Side-chain changes in a nanobody against an FMN-binding protein

The target is a pyridoxamine 5'-phosphate oxidase-related FMN-binding protein from Actinomycetota.

Target sequence: MRDEVRAVLEEPLAQELMAAAIPARLAYTALDGTPRVVPMGYAWTGSALVMATVAKAPKVRALRANPTVALTVDTNEQPPHMLLVRGTTEIEIVDGVPEVFLDGARKLVRPEAWDGFEEGVRALYDRMAVLTVTPTWARLYDFTSRVPDVIAKQAAARGL

Starting nanobody, numbered sequentially along the chain: EVQLVESGGGLVKPGGSLRLSCAASGFIISAVALAWFRQAPGKEREFVSAIDVNDDTKYADSVKGRFTISRDNAKNSLYLQMNSLRAEDTAVYYCAASEGFLLESLGEEDYYYWGQGTLVTVSS

Predicted starting complex, target first:
């Protein structure tokens, strides 16, 4: 991971967004060449965003053909806080339910639903695909008044 | 083997009610997002309603306020309560399960397991 990308992802706001109960909105190219966007639970490892899905999921075949992805983690409120990431995906098929899947889901599944969810997932999936997204590009946008100079300078520098 | 089996379809008069059931086997429904789709004769299959593991729900505009999706984890079953039925609700209704556990895109490609369907006819 490049130093400039790591610096963005290590900012306090980026870390807050990745720790929050907000799914990643993962964009990928389907086998027919058209875009797809799906919500995914994930875990940040310090160097990658790691997700898991069922081994036979259509997105697994699509990502083998084109591992390039984009994703967002953002608030649904004003002013918006947004983390945008682009990267490449590596895929590993594993037996059972990897802990990274449960870690990512733990942020998104309510406590009262958790025991049924975990039991169901372990009963349903004997194999899963671990998707490791290595960031190659990242941008962090904070539109609060506390960070207007940074955003204005970046926008001006890029003709925005 | 994963199976979804719909039941409860039939003939009903306009303004009537009907409850569809979908029994799941080979998996536990508390692990995935679930949906109902329908296909009228000569039309493409369309989204009706979805529910996720958190019981968050979504409805097509055409059925909001008339249809209610629910599930019973203890019975491993999904339901669709259809009230104030109209002639345009006539279709084959399909139960579907997603590969994910949160509400996802409304397209057919987001649902991996499908039932065979149950026919609902709304006619005078």
């Amino acid at each position: 991971m490049r130093d400039e990308v790591r610096a963005v992802l290590e900012e306090p706001l980026a870390q807050e967004l990745m720790a929050a109960a907000i799914p990643a909105r993962l964009a990928y190219t389907a086998l027919d060449g058209t875009p797809r966007v799906v919500p995914m639970g994930y875990a940040w490892t310090g160097s990658a965003l790691v997700m898991a899905t069922v081994a036979k999921a259509p997105k697994v075949r699509a990502l083998r053909a084109n591992p390039t992805v984009a994703l967002t983690v953002d608030t649904n409120e004003q002013p918006p806080h947004m983390l945008l990431v682009r990267g490449t995906t590596e895929i590993e098929i594993v037996d059972g339910v990897p802990e990274v899947f449960l870690d990512g889901a733990r942020k998104l599944v309510r406590p009262e639903a958790w025991d049924g969810f975990e039991e169901g997932v372990r009963a349903l999936y004997d194999r899963m695909a671990v998707l490791t997204v290595t960031p190659t590009w990242a941008r962090l946008y904070d539109f609060t008044s506390r960070v207007p100079d940074v955003i204005a300078k970046q926008a001006a520098a890029r003709g925005l | 083997e994963v199976q979804l089996v719909e039941s409860g379809g039939g003939l009903v008069k306009p303004g009537g009610s009907l409850r569809l059931s979908c029994a799941a086997s080979g998996f536990i429904i508390s692990a995935v997002a679930l949906a109902w789709f329908r296909q009228a004769p000569g039309k493409e299959r369309e989204f009706v309603s979805a529910i996720d593991v958190n019981d968050d729900t979504k409805y097509a505009d055409s059925v909001k306020g008339r249809f209610t999706i629910s599930r019973d984890n203890a019975k491993n079953s999904l339901y669709l309560q259809m009230n104030s039925l109209r002639a345009e609700d006539t279709a084959v209704y399909y139960c579907a399960a997603s590969e994910g556990f949160l509400l996802e895109s409304l397209g057919e490609e987001d649902y991996y397991y499908w039932g065979q369907g149950t026919l609902v006819t709304v006619s005078s």

All structures and outcomes here are computed predictions, with no binding measured.

If the binder carries A31->V and L102->D, it is predicted to bind much less strongly. In the starting design, A31 in CDR1 rests against target G120 and V121, and L102 in CDR3 lies against target L108. The variant has no reliable placement on the target, so its contacts cannot be read. Aspartate is plausibly a poor partner for that leucine, but the two changes cannot be separated. The starting design remains the parent sequence.

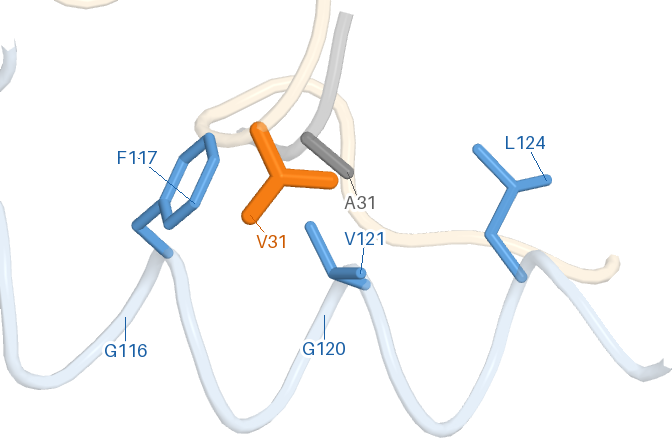
A31->V beside target G120 and V121, with the old side chain gray, the new one orange and target residues blue. These views use one predicted model apiece and draw its polar contacts as dashes; the description keeps to bonds found in a majority of the models.

Combining E99->Q with Y112->T probably makes little difference to predicted binding. Both sit in CDR3. Glutamine gives up the salt bridge to target K59, keeps contact with A57 and adds V54. Threonine loses the tyrosine's hydrogen bond to the target K56 backbone and its packing against K56 and P58. These interactions appear dispensable, and the parent sequence is kept.

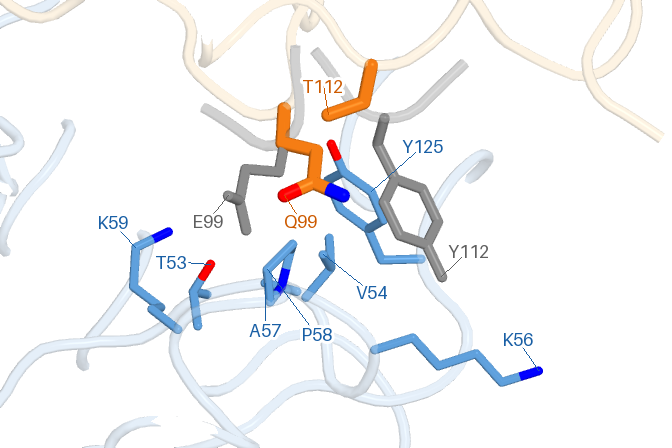
E99->Q and Y112->T near target V54, K56, A57, P58 and K59.

Once N54->F and Y112->W are in the sequence, modelled affinity is far lower. Binder N54, in CDR2, hydrogen bonds to the backbone of target L108 and R110, while binder Y112 lies on target K56 and P58. No convincing complex emerges, and neither change is kept. A phenyl ring cannot replace the amide's hydrogen bonds, a likely cause, although the tryptophan may contribute.

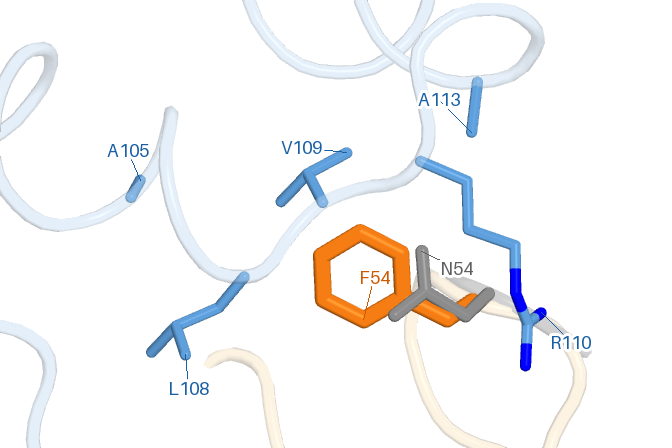
N54->F laid onto the parent's pose, near target L108, V109 and R110.

Following G26->M, A31->V and N54->Q, the binder is expected to bind less tightly. M26 makes fuller contact with target L124, V31 adds target F117, and Q54 preserves the hydrogen bonds to target L108 and R110. However, binder S30 loses its hydrogen bond and packing with target G116, and the contacts of binder F27 and I28 are redistributed. The larger side chains may push CDR1 out of its seat on the target helix. The parent sequence stands.

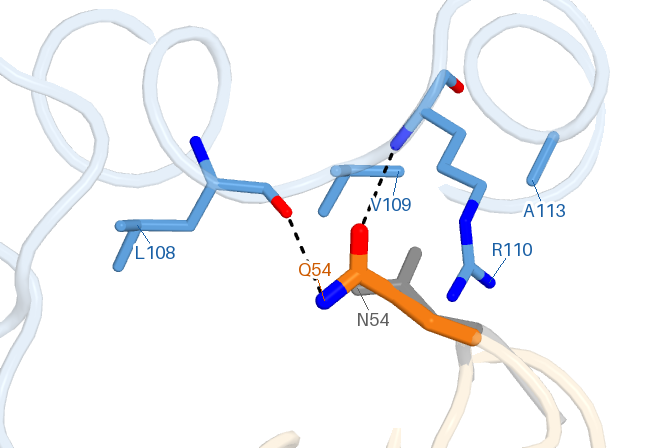
N54->Q beside target L108, V109, R110 and A113.

With F101->Y and L103->W in place, the binder is predicted to bind more tightly. The tyrosine keeps the old ring's contacts with the target's own F101, A105, V109 and F117, and adds L108, so it seems to suit this hydrophobic patch. Binder E99 also gains target V54. Binder L103 only grazes target P39, and W103 has no consistent contact in this model, so the credit cannot be apportioned. Both CDR3 changes enter the parent sequence.

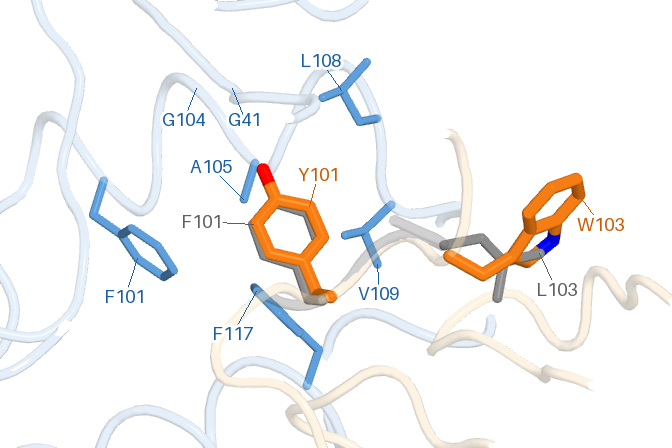
F101->Y and L103->W with target F101, A105, L108, V109 and F117.

What N54->Y and Y101->L do to computed binding is reduce it sharply. The variant cannot be placed with confidence. It removes both the amide that bonds to the target L108 and R110 backbone and the ring that spans target F101, A105, L108, V109 and F117. Leucine is hydrophobic but offers less surface, so either loss could matter. Both changes are discarded.

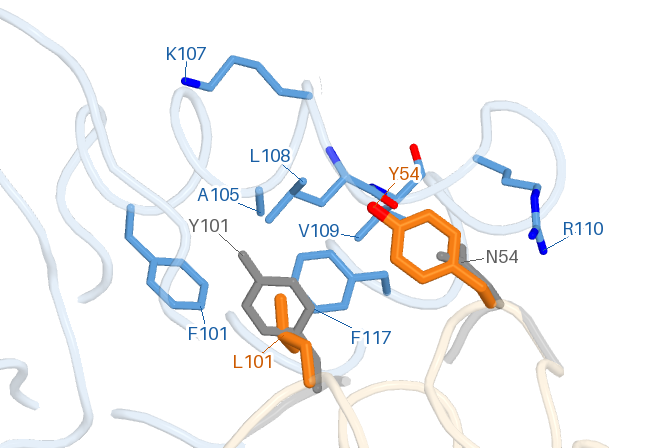
Y101->L and N54->Y laid onto the parent's pose, near target F101, L108, R110 and F117.

If the parent sequence takes A31->S and E104->R, it is expected to bind less strongly. Serine touches target G120 and V121 just as alanine does, but brings a hydroxyl to a largely nonpolar spot. Binder E104 forms a salt bridge with target R25, whereas R104 finds no steady partner. Burying the hydroxyl or placing a positive charge near that target arginine could explain the decline. Neither change is retained.

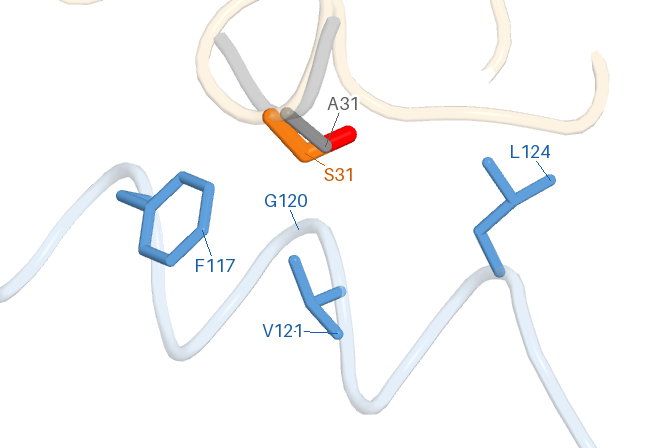
A31->S beside target F117, G120, V121 and L124.

The pair A31->G and Y112->R probably leaves modelled binding about the same. Without its methyl group, binder position 31 only brushes the target helix around G120 and V121. R112 trades the tyrosine's packing on target P58 for a glancing contact with K56, and binder E109 stops packing against target R36. A smaller residue at 31 thus seems tolerable, but the parent sequence is unchanged.

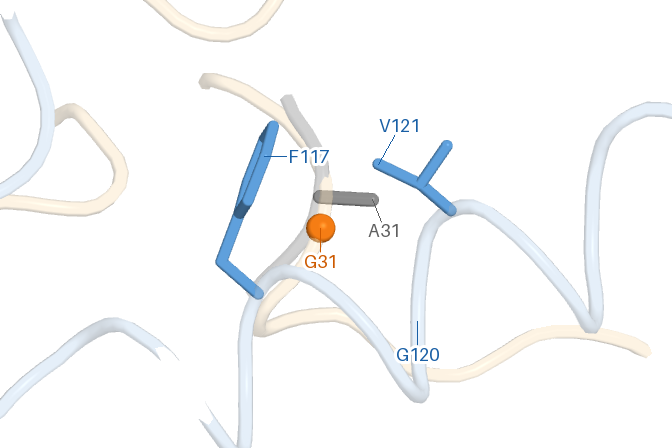
A31->G beside target F117, G120 and V121.

Once I28->L and E104->L are introduced, predicted affinity is higher. In CDR1, I28 touches target G120, while leucine, branching farther from the backbone, also reaches E119. L104 has no stable contact, so the salt bridge to target R25 goes, as does the one between binder E109 and target R36. A better fit at 28 may outweigh those losses, or the exposed ion pairs may be worth little. Both changes are carried forward.

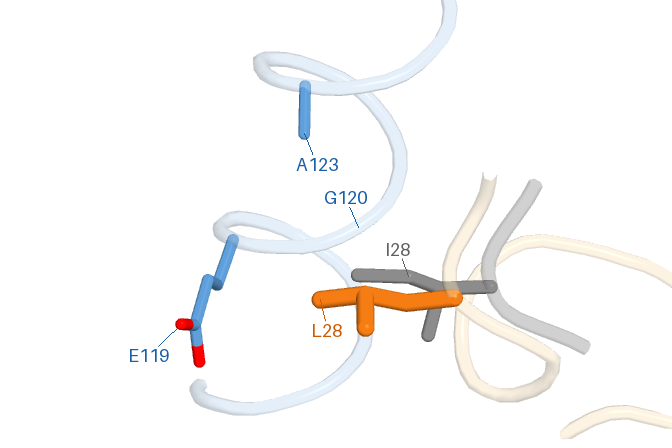
I28->L beside target E119, G120 and A123.

Following V53->Y and N54->D, the binder is predicted to bind far less tightly. Binder V53 normally sits against target V109 and F117, next to the hydrogen bonds made by binder N54. The variant has no dependable bound arrangement. Tyrosine may be too large for the valine's place, and an aspartate side chain, though close to asparagine in shape, cannot donate hydrogen bonds to backbone carbonyls. The parent sequence stays.

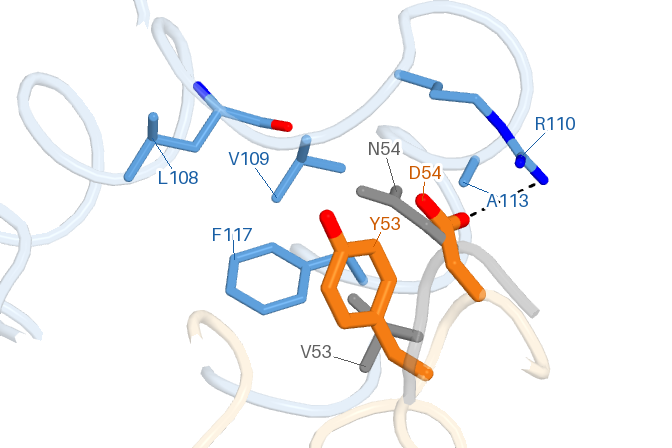
V53->Y and N54->D near target L108, V109, R110 and F117.

With L104->P, L106->E and G107->E, the binder holds the target more tightly in the prediction. None of these CDR3 positions makes a lasting contact before or after, and binder Y112 loses its packing on target P58, so their contacts do not explain the gain. Adding a proline and removing a glycine might restrict the loop to a useful shape. All three changes join the parent sequence.

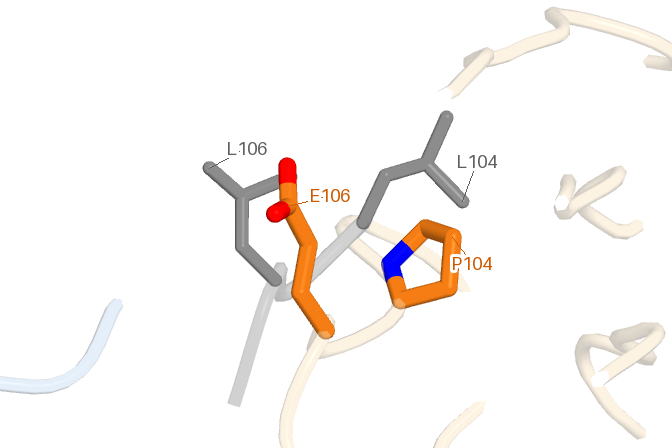
L104->P and L106->E, with no target residue close enough to be drawn.

The expected effect of F27->R, L28->I and A31->E is to reduce binding greatly. In the parent sequence, F27 skims target L124, L28 lies on target E119 and G120, and A31 faces target G120 and V121. The variant gives no trustworthy complex. I would suspect the long, charged glutamate in the alanine's close quarters, although it is not tested alone. These changes are dropped.

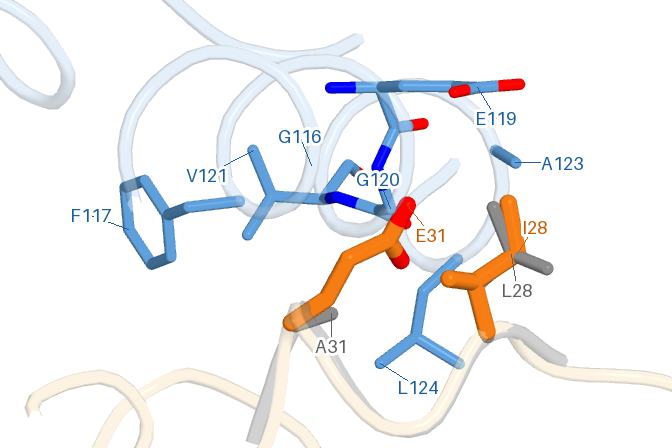
A31->E and L28->I laid onto the parent's pose, near target E119, G120, V121 and L124.

If the binder is changed by N54->Y and Y112->S, it is predicted to bind much less strongly. Its position on the target becomes uncertain. Binder Y112 by now has only marginal contact with target K56 and P58, and earlier variants tolerate its replacement. That points toward position 54 and the loss of its amide's bonds to target L108 and R110. The parent sequence is retained.

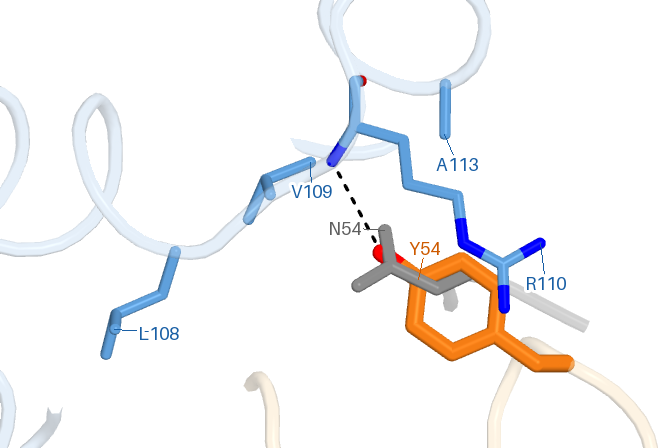
N54->Y beside target L108, V109, R110 and A113.

Together, L28->H, S30->L and Y112->F probably impair binding, as modelled. Histidine loses target E119 and scarcely reaches G120. L30 still touches target G116 but has no hydroxyl to bond to its backbone. F112 packs against target V54, K56, A57 and P58, while binder F27 gains target L124 and binder E99 pairs with target K59. These gains apparently fail to offset the losses in CDR1, and the variant is set aside.

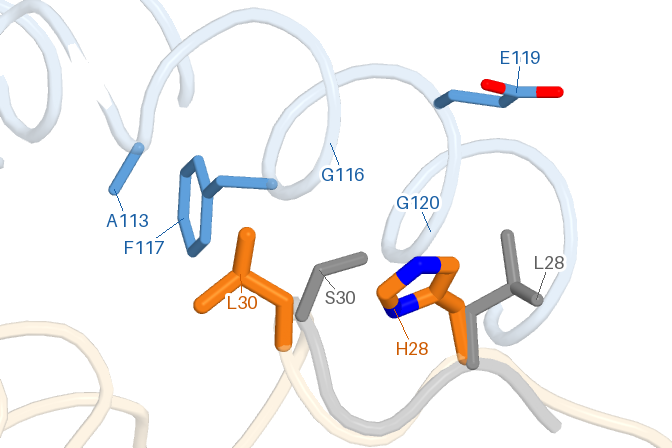
S30->L and L28->H near target G116, E119 and G120.

Once L28->H and W103->V are present, computed affinity is lower. In the current parent sequence, W103 lies across target P23, P39, M40 and L108, whereas the much smaller valine just grazes P39. H28 keeps target G120 but again misses E119. Binder Y101 picks up target L108, binder L102 reaches target P39 and binder E99 pairs with target K59, seemingly without making up for the lost packing. Either change could be responsible, and neither is kept.

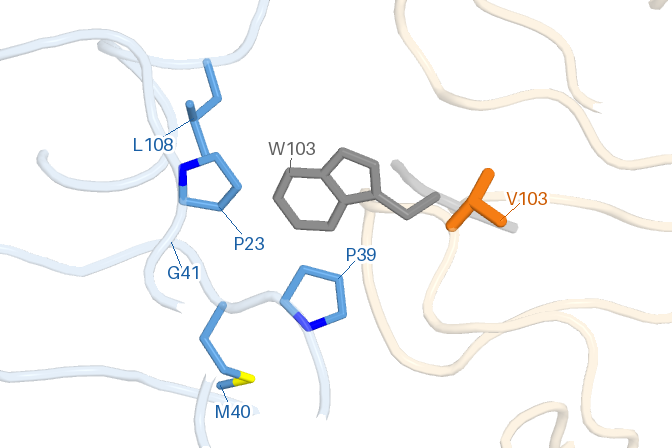
W103->V near target P23, P39, M40 and L108.

Following N54->I and Y113->Q, the binder is expected to bind far less tightly. No well-defined docking remains. Binder Y113 in CDR3 has no regular target contact, though it could support the loop. The likelier problem is isoleucine, which is near asparagine in size but has no polar group for the backbone of target L108 and R110. The parent sequence stands.

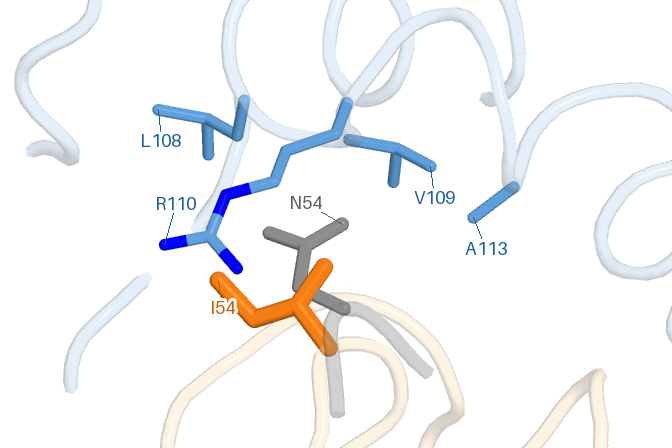
N54->I beside target L108, V109, R110 and A113.

With W103->L and Y112->R, the binder is predicted to bind more loosely. Leucine reduces the tryptophan's broad contact to a light touch on target P39, and R112 puts a positive charge close to target K56. Binder L102 gains target P39, and binder E109 regains its salt bridge to target R36. Repulsion may contribute, but the earlier tolerance of R112 and the decline in the V103 variant suggest that the missing indole matters. Neither change is adopted.

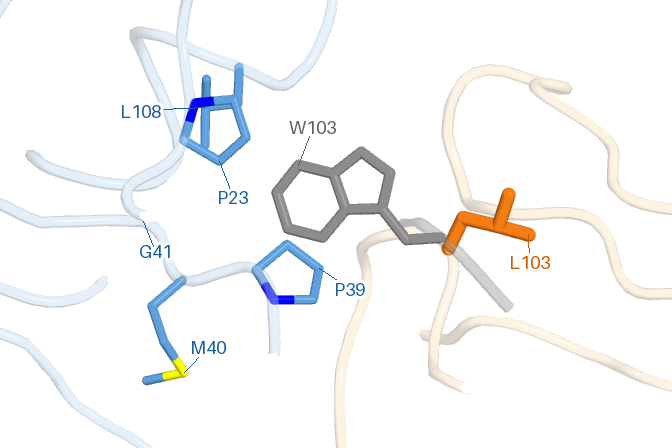
W103->L near target P23, P39, M40 and L108.

The best design overall carries I28->L, F101->Y, L103->W, E104->P (by way of leucine), L106->E and G107->E. It is predicted to bind far better than the starting nanobody, with a confidently modelled interface.

Final sequence: EVQLVESGGGLVKPGGSLRLSCAASGFLISAVALAWFRQAPGKEREFVSAIDVNDDTKYADSVKGRFTISRDNAKNSLYLQMNSLRAEDTAVYYCAASEGYLWPSEEEEDYYYWGQGTLVTVSS

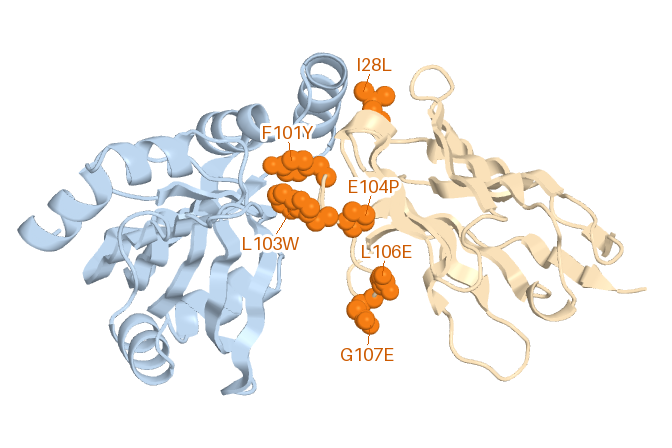
The final complex, with the target pale blue, the binder pale orange and side chains that differ from the start as orange spheres.

Against this target, the predictions favor hydrophobic packing from CDR3, supported by hydrogen bonds to the target backbone from CDR1 and CDR2. In CDR3, that means an aromatic ring at 101 against target F101, A105, V109 and F117, leucine at 102 against target L108, and tryptophan at 103 across target P23, P39, M40 and L108. Binder P104, E106 and E107 are favored as a group, perhaps through loop shape. Binder E99 touches target V54 and bonds through its backbone to target Y125, but its charge seems optional, as does the tyrosine at binder position 112.

In CDR2, the predictions favor asparagine at 54 for the backbone of target L108 and R110, flanked by binder V53 on target V109 and F117 and binder D56 paired with target R110. In CDR1, they favor leucine at 28, serine at 30 for the target G116 backbone, and alanine or possibly glycine at 31, facing target G120 and V121. They disfavor aromatic, aliphatic or acidic replacements for binder N54, larger or more polar residues at 31, histidine at 28, and smaller side chains at 101 or 103. Each of these preferences is inferred from variants that change several positions together.